Antibody Fv variants against Paracoccus PqqD

This site on PqqD, the peptide chaperone of pyrroloquinoline quinone biosynthesis in Paracoccus, posed a mixed chemical problem. A small hydrophobic patch lay among acidic residues on the helices, with arginines off to one side, so an antibody had to cover nonpolar surface while accommodating charges of both signs.

Target sequence: MTDAQTLKLDPHAVPWLPRGVRLAEDKVRGMRVLLGPERAMQLDEVGDAILTSLDGRRSVAQIAGDLGARFGAPPAEVLPDVSEFLSGLIERRLVFTTPDKPWT

Starting Fv: VH: EVQLVQSGAEVKKPGESLKISCKGSGYDYEEIFLAWVRQMPGKGLEWMGMIDVTYSNTRYSPSFQGQVTISADKSITTAYLQWSSLKASDTAMYYCARVTIFIGYSLDYWGQGTLVTVSS VL: DIVMTQTPLSSPVTLGQPASISCRSSQSLQRFFGTSNLSWLQQRPGQPPRLLIYKASNRASGVPDRFSGSGAGTDFTLKISRVEAEDVGVYYCMQRRNNTATFGGGTKVEIK

Predicted starting complex, target first:
Amino acid sequence: MTDAQTLKLDPHAVPWLPRGVRLAEDKVRGMRVLLGPERAMQLDEVGDAILTSLDGRRSVAQIAGDLGARFGAPPAEVLPDVSEFLSGLIERRLVFTTPDKPWT
Amino acid sequence: EVQLVQSGAEVKKPGESLKISCKGSGYDYEEIFLAWVRQMPGKGLEWMGMIDVTYSNTRYSPSFQGQVTISADKSITTAYLQWSSLKASDTAMYYCARVTIFIGYSLDYWGQGTLVTVSS
Amino acid sequence: DIVMTQTPLSSPVTLGQPASISCRSSQSLQRFFGTSNLSWLQQRPGQPPRLLIYKASNRASGVPDRFSGSGAGTDFTLKISRVEAEDVGVYYCMQRRNNTATFGGGTKVEIK
Repeated sequence: MTDAQTLKLDPHAVPWLPRGVRLAEDKVRGMRVLLGPERAMQLDEVGDAILTSLDGRRSVAQIAGDLGARFGAPPAEVLPDVSEFLSGLIERRLVFTTPDKPWT
Repeated sequence: EVQLVQSGAEVKKPGESLKISCKGSGYDYEEIFLAWVRQMPGKGLEWMGMIDVTYSNTRYSPSFQGQVTISADKSITTAYLQWSSLKASDTAMYYCARVTIFIGYSLDYWGQGTLVTVSS
Repeated sequence: DIVMTQTPLSSPVTLGQPASISCRSSQSLQRFFGTSNLSWLQQRPGQPPRLLIYKASNRASGVPDRFSGSGAGTDFTLKISRVEAEDVGVYYCMQRRNNTATFGGGTKVEIK
């Protein structure tokens, strides 16, 4: 995969879940999901931890640092995973950022 | 149950174009991500790239960037793999498979494969 | 890019005996929760691949318990406790990071 297709996410941006998007339990399969207005997405433990960290106050870099500290991983290894995950959701308008900047 | 059905085998000459398809059905969720995997005769598996069928967002393996085009038609839940000019070295079995990118799983459902033969 | 190295290339096994396949990655596959994003695929002759194991040690739906995966970081193992005739085929390890997969070269399991 080339980096030319990876969207950049400003590590200082503050991610948050917009109105109508929430975490929920899929009772049929016993897993966590992200519910949007017209769609649902499956989450594993990594996606759940990232989205549970969204509080509208911490930046992407701060969230990655906090997850790294909590789970014993270097922030340099966590930040790319967090950024890629959030970029996919931002692209789908399931996560917003402050400041709201255009995709590059 | 998820099913992936691929288009039939193709016999082509070098320089011809080709577009093969993978139609998905039976999804539990509205998000549909499909990957293309090449297997040359007698060889192992090679990741070519993937597409989010809903948004047509494509990511290519470096080895295949610029060599093929991956595209989708959301209205029929179909992904495509296409060549503008086939080479004899494109002779291979091509599989599509489902990707569940937000839960970190591997390719859990596979199409039956499309054999592409390119010879003079 | 992450290189996946499998050994052995071929594993002839007597029916009913165990088989063991190794996979080594050029970089750690450990995610920040300690889980490793490593899968094992089975490809029987003439068939598409099939997922056997995900996240290093979890059996996929419908996979018999004679298949088990283990390992973390860079070193992973697939074991078949008692090889049966239907287990003949090629086994691939695979990693997925940044929405790109890299496969091992494959290990052929066959009955001798």

All structures and binding outcomes here came from computation, and none was measured. Numbering is sequential along each chain shown. Each round began from the best design so far, called the parent, and mutations were carried forward only where stated.

Round 1 made heavy-chain I103G in CDR-H3, where the isoleucine had rested against target Gln42, Leu43 and Asp44. The variant was predicted to bind worse. No reliable pose emerged, but glycine may have cost packing and loosened the loop.

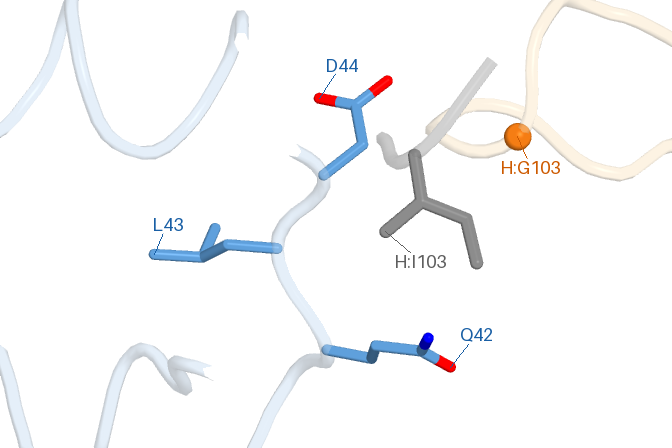
Heavy-chain I103G beside target Gln42, Leu43 and Asp44, with the old side chain gray, the new one orange and target residues blue. Dashes in these pictures mark polar contacts in a single prediction; the text counts only contacts that most of the models share.

Round 2 tried heavy-chain T58E, at a CDR-H2 position without persistent target contact. Modelled binding held steady. Glutamate found no partner either, which probably explained the indifference.

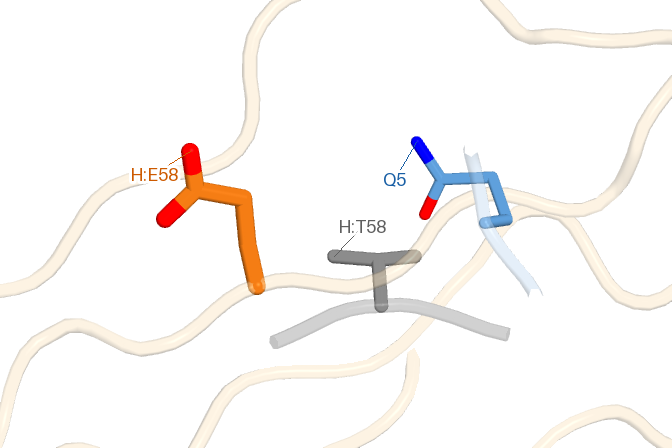
Heavy-chain T58E near target Gln5.

Round 3 combined heavy-chain N57R and R59N in CDR-H2. Asn57 had hydrogen-bonded to target Glu91, while Arg59 had grazed target Gln5. Predicted affinity fell relative to the parent. Loss of the hydrogen bond was a possible cause, but the pose was uncertain and the mutations were not separated.

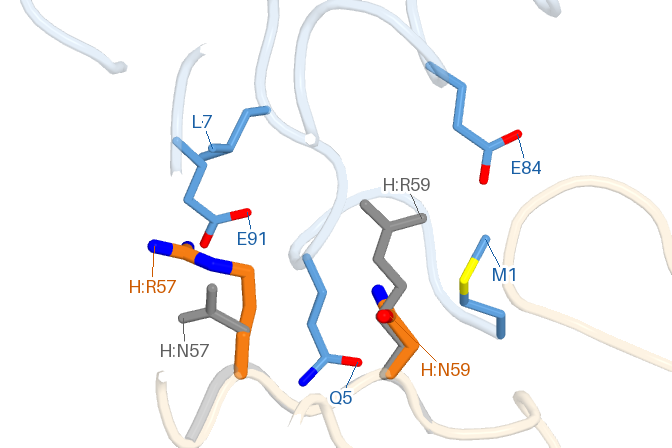
Heavy-chain N57R and R59N laid onto the parent's pose, near target Gln5, Glu84 and Glu91.

Round 4 paired heavy-chain I103P with light-chain N98G in CDR-L3, replacing residues that had touched target Gln42 through Asp44 and target Glu84, respectively. The pair destabilized the modelled complex. The variant could not be placed reliably, though both proline and glycine could have altered loop shape.

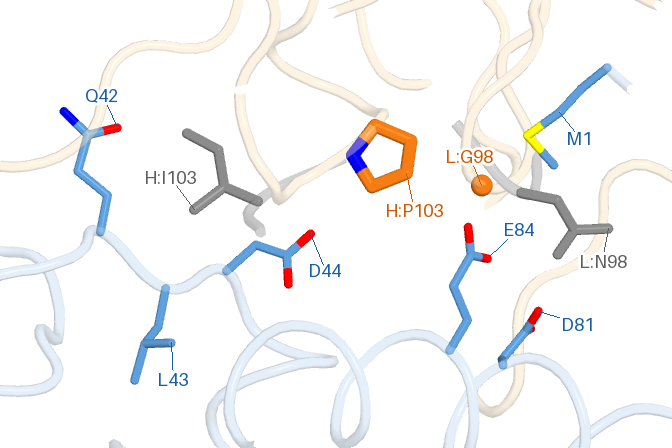
Heavy-chain I103P and light-chain N98G laid onto the parent's pose, near target Gln42, Asp44 and Glu84.

Round 5 made light-chain N99Y in CDR-L3, where the backbone had hydrogen-bonded to target Glu84. No effect on affinity was expected from the result. Tyrosine lay against target Gly88 and hydrogen-bonded to its backbone, apparently an even trade.

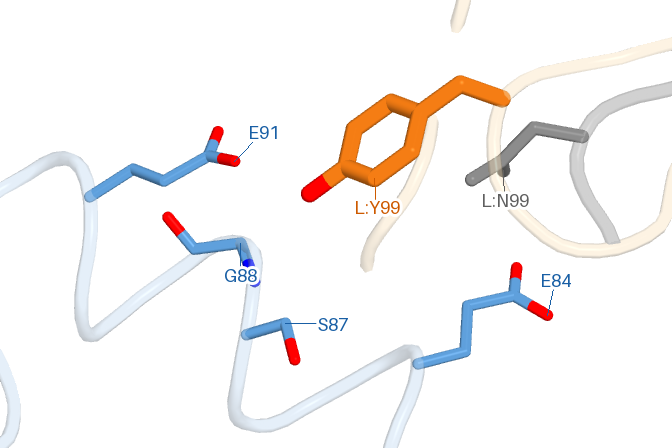
Light-chain N99Y with target Glu84, Ser87, Gly88 and Glu91.

Round 6 joined heavy-chain T58E to light-chain R31L in CDR-L1. The arginine had formed a salt bridge with target Asp44 and leaned on target Val46. The variant probably bound worse, by the prediction, and had no dependable pose. Since T58E alone had been neutral, losing the arginine's charge was the likelier cause.

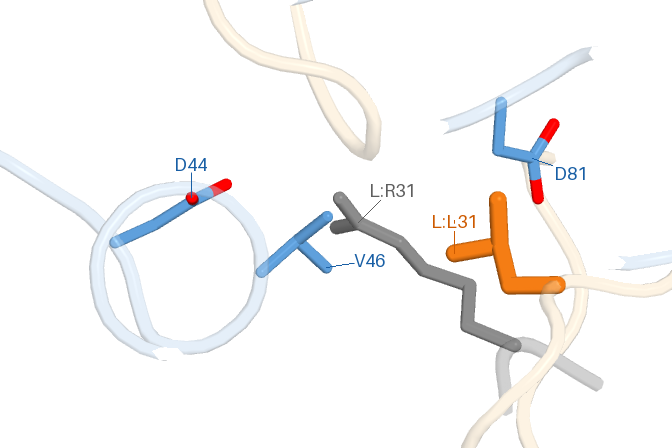
Light-chain R31L with target Asp44, Val46 and Asp81.

Round 7 tried light-chain R31G and F32S, replacing that arginine and the neighboring ring, which had nestled among target Val46, Ile50, Phe71 and Val78. Modelled binding dropped. The new contacts were unresolved, but giving up both a salt bridge and hydrophobic packing was a plausible explanation.

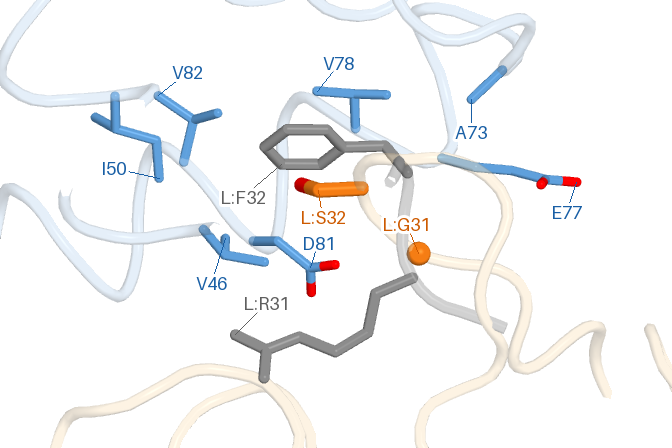
Light-chain R31G and F32S near target Val46, Ile50, Val78 and Asp81.

Round 8 introduced heavy-chain T54W and T58Y in CDR-H2. Thr54 had only brushed target Arg39, and Thr58 had no regular partner. Predicted affinity stayed level. Tryptophan packed against target Glu38 and Arg39, and tyrosine against target Asp3. Losses elsewhere may have offset this, including the backbone hydrogen bond from heavy-chain Tyr60 to target Gln5.

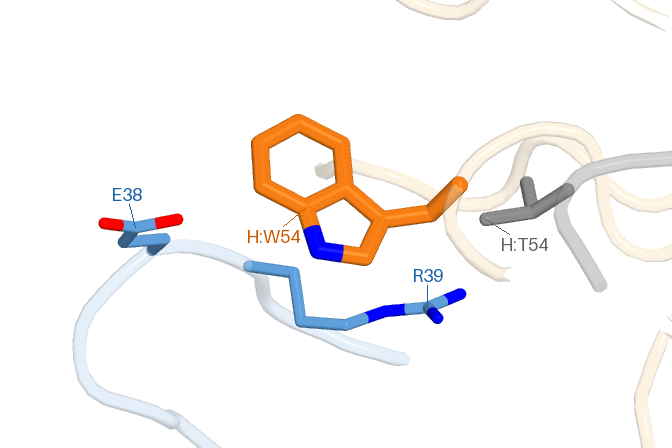
Heavy-chain T54W with target Glu38 and Arg39.

Round 9 combined heavy-chain Y55N in CDR-H2 with light-chain F33L in CDR-L1. The tyrosine had lain against target Arg39 and Arg92, hydrogen-bonding to the former, and the phenylalanine had covered target Glu45, Val46, Ala49 and Phe71. The pair left computed stability about unchanged. Asparagine scarcely reached target Arg92, while leucine kept most of the ring's contacts, suggesting that neither aromatic was essential.

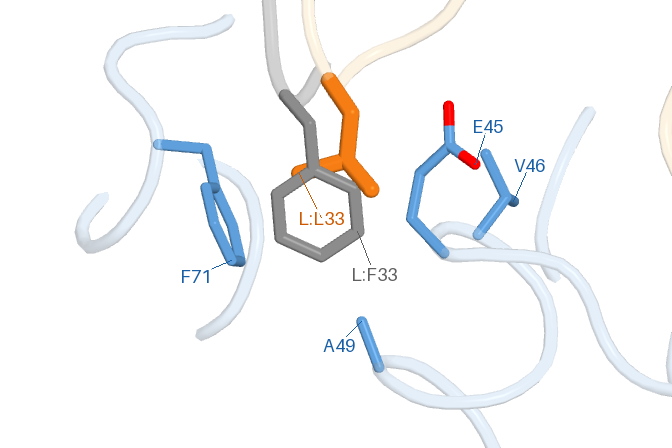
Light-chain F33L with target Glu45, Val46, Ala49 and Phe71.

Round 10 made light-chain F33N, replacing the same ring over target Glu45, Val46, Ala49 and Phe71. The predicted effect on affinity was strongly beneficial, and this became the parent. Asparagine still touched target Val46 and Phe71. Elsewhere, light-chain Phe32 gained packing with target Asp81, and heavy-chain Glu30 hydrogen-bonded to the backbone of target Ala40. A small polar residue may have suited the patch's acidic rim and let the loop settle better.

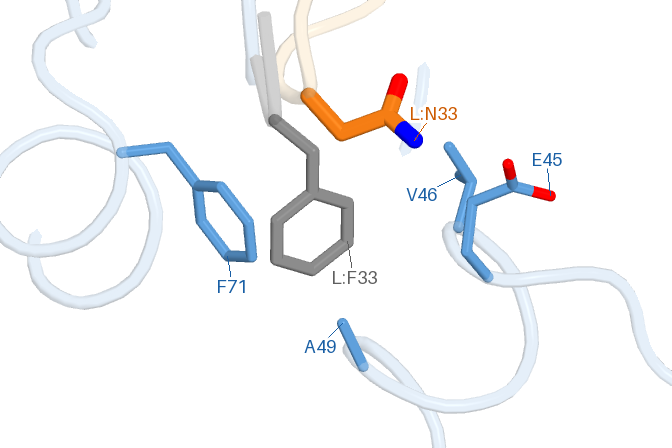
Light-chain F33N with target Glu45, Val46, Ala49 and Phe71.

Round 11 made light-chain R31K and F32Y. The arginine had paired with target Asp44, and the phenylalanine had occupied the hydrophobic patch, now also reaching target Ala49 and Leu67. The variant was predicted to bind far worse. Lysine kept the salt bridge, but the pose changed and tyrosine lay against target Phe85 instead. The patch may have rejected a buried hydroxyl, although lysine could have shared the blame.

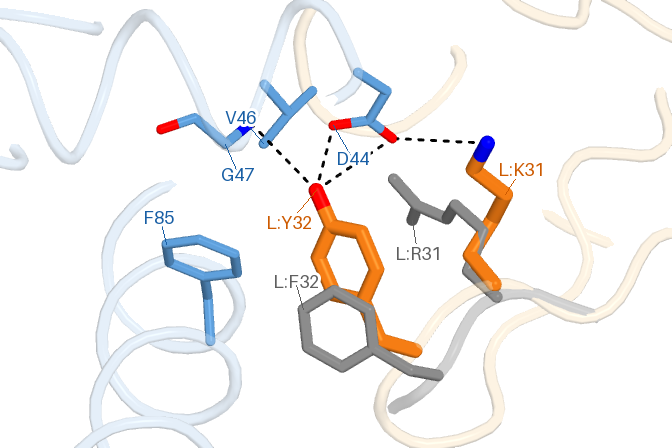
Light-chain R31K and F32Y near target Asp44, Val46 and Phe85, with the parent laid onto the new pose.

Round 12 tried heavy-chain I32Q in CDR-H1, where isoleucine had made glancing contact with target Arg39. Binding held steady in the model. Glutamine was equally peripheral, so little seemed to depend on this side chain.

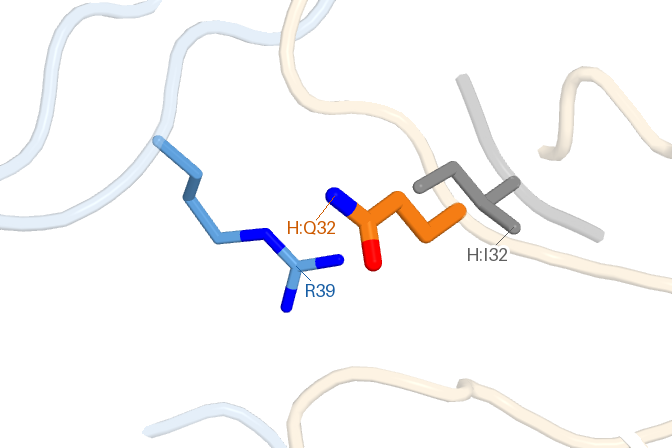
Heavy-chain I32Q near target Arg39.

Round 13 combined light-chain N33F and N98G. Asn33 had touched target Val46 and Phe71, while Asn98 had hardly met target Glu84. Predicted affinity fell sharply. The restored ring regained its old contacts and the glycine backbone hydrogen-bonded to target Glu84, but light-chain Phe32 lost target Phe71. Given round 10, the reversion was probably the main cause.

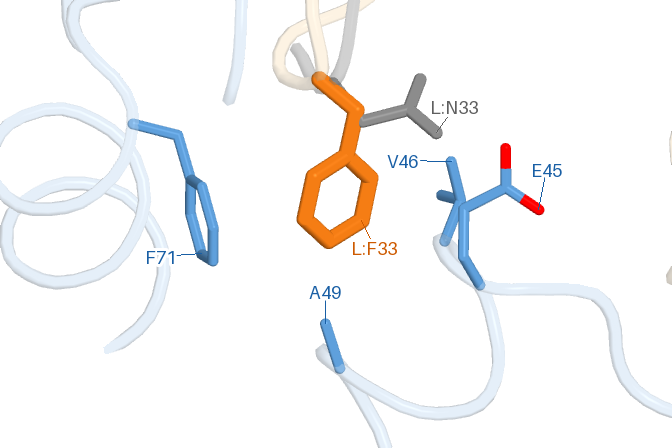
Light-chain N33F with target Glu45, Val46, Ala49 and Phe71.

Round 14 made heavy-chain Y55I, where tyrosine had rested on target Arg92. The modelled complex was about as stable as before. Isoleucine kept that contact, again suggesting that the ring was dispensable.

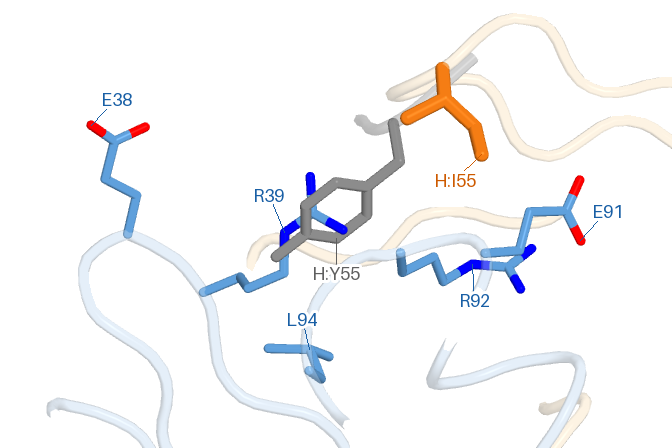
Heavy-chain Y55I near target Arg39, Glu91 and Arg92.

Round 15 paired heavy-chain T58I with light-chain N33L. The threonine had skimmed target Gln5, and the asparagine had met target Val46 and Phe71. The predicted effect on affinity was strongly detrimental. Isoleucine made no lasting contact, while leucine added packing against target Glu45. As heavy-chain position 58 had tolerated other changes, the likelier problem was a hydrophobic side chain back beside that carboxylate.

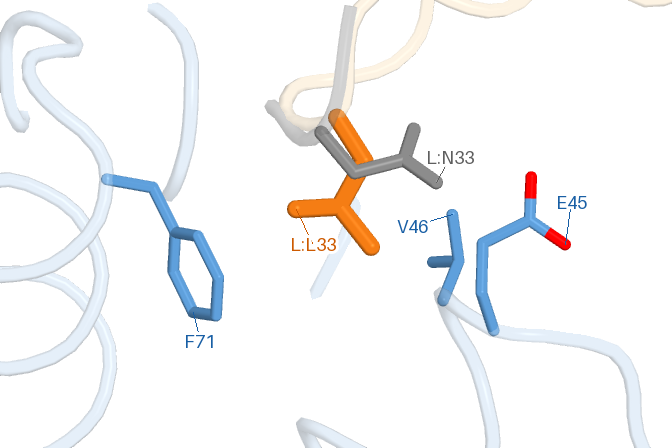
Light-chain N33L with target Glu45, Val46 and Phe71.

Round 16 made heavy-chain Y55D and I103Y, whose predecessors had packed against target Arg92 and Gln42, respectively. The variant was predicted to bind better and became the parent. Aspartate formed salt bridges with target Arg39 and Arg92. The new tyrosine had no stable contact, although heavy-chain Ile101 and Phe102 gained packing with target Gln42 and Met31. Charge pairing was an appealing explanation, but neither mutation was tested alone.

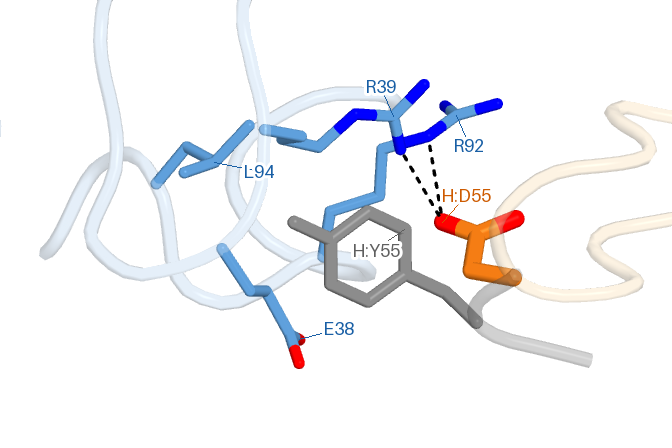
Heavy-chain Y55D near target Arg39 and Arg92.

Round 17 tried heavy-chain D52E in CDR-H2 and Y105R in CDR-H3. The aspartate had bridged target Arg39 and Arg92, and the tyrosine had leaned on target Asp44. Modelled binding dropped. Glutamate kept the bridges, but the new arginine found no partner, and heavy-chain Arg59 lost its salt bridge to target Glu91. Either the longer acid disturbing its loop or the missing ring could have been responsible.

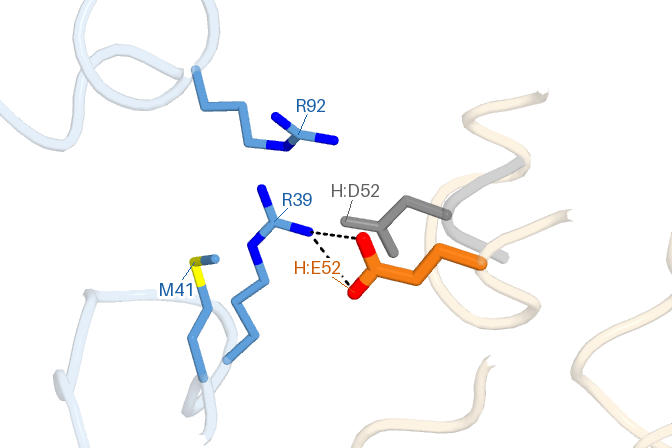
Heavy-chain D52E with target Arg39, Met41 and Arg92.

Round 18 combined light-chain N37K in CDR-L1 and R96F in CDR-L3, where neither old residue had consistently touched the target. Predicted affinity rose, and both were kept. Lysine formed a salt bridge with target Glu84, which phenylalanine only grazed. Light-chain Arg31 and Phe32 gained contacts with target Asp81, while light-chain Asn99 gave up some hydrogen bonding to target Glu84. The new charge pair plausibly helped, though the credit could not be divided.

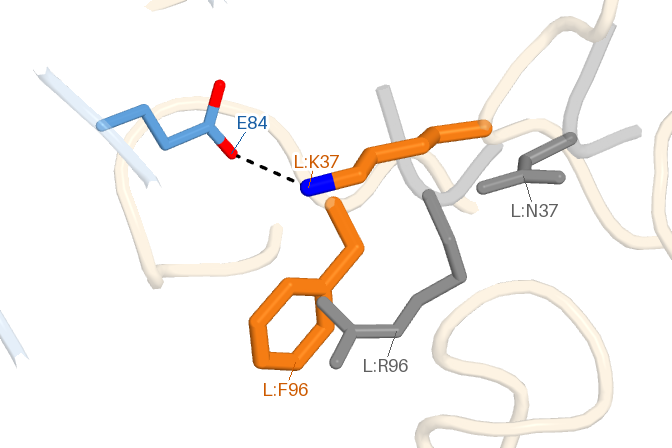
Light-chain N37K and R96F with target Glu84.

The best design overall carried heavy-chain Y55D and I103Y with light-chain F33N, N37K and R96F. It had a confidently modelled interface and was predicted to bind far better than the start.

Its sequence: VH: EVQLVQSGAEVKKPGESLKISCKGSGYDYEEIFLAWVRQMPGKGLEWMGMIDVTDSNTRYSPSFQGQVTISADKSITTAYLQWSSLKASDTAMYYCARVTIFYGYSLDYWGQGTLVTVSS VL: DIVMTQTPLSSPVTLGQPASISCRSSQSLQRFNGTSKLSWLQQRPGQPPRLLIYKASNRASGVPDRFSGSGAGTDFTLKISRVEAEDVGVYYCMQFRNNTATFGGGTKVEIK

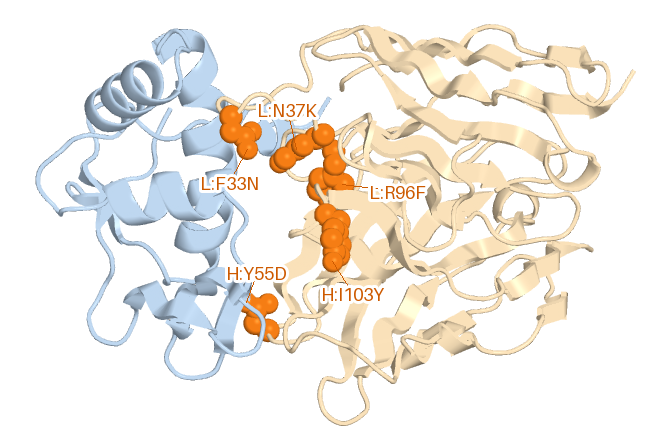
The whole final complex, with the target pale blue, the Fv pale orange and side chains that differ from the start as orange spheres.

The predictions favored a hydrophobic anchor with polar surroundings. Light-chain Phe32 filled the patch around target Val46, Ile50 and Phe71. Beside it, light-chain position 33 did best as a small polar asparagine, which ended up hydrogen-bonded to target Glu45 and was the only gain traced to a single mutation.

They also favored matched charges. Light-chain Arg31, Lys37 and Arg97 met target Asp44, Asp81 and Glu84 between them. Short acids at heavy-chain 52 and 55 faced target Arg39 and Arg92, while heavy-chain Asn57 and Arg59 held target Glu91. Heavy-chain Tyr29 and Phe102 supplied aromatic packing around target Gln42, and heavy-chain 32 and 58 appeared tolerant of change.

The predictions disfavored phenylalanine or leucine at light-chain 33 and glycine at heavy-chain 103. On the weaker evidence of paired mutations, they also argued against proline at heavy-chain 103 and against replacing light-chain Arg31 and Phe32, even with close chemical relatives.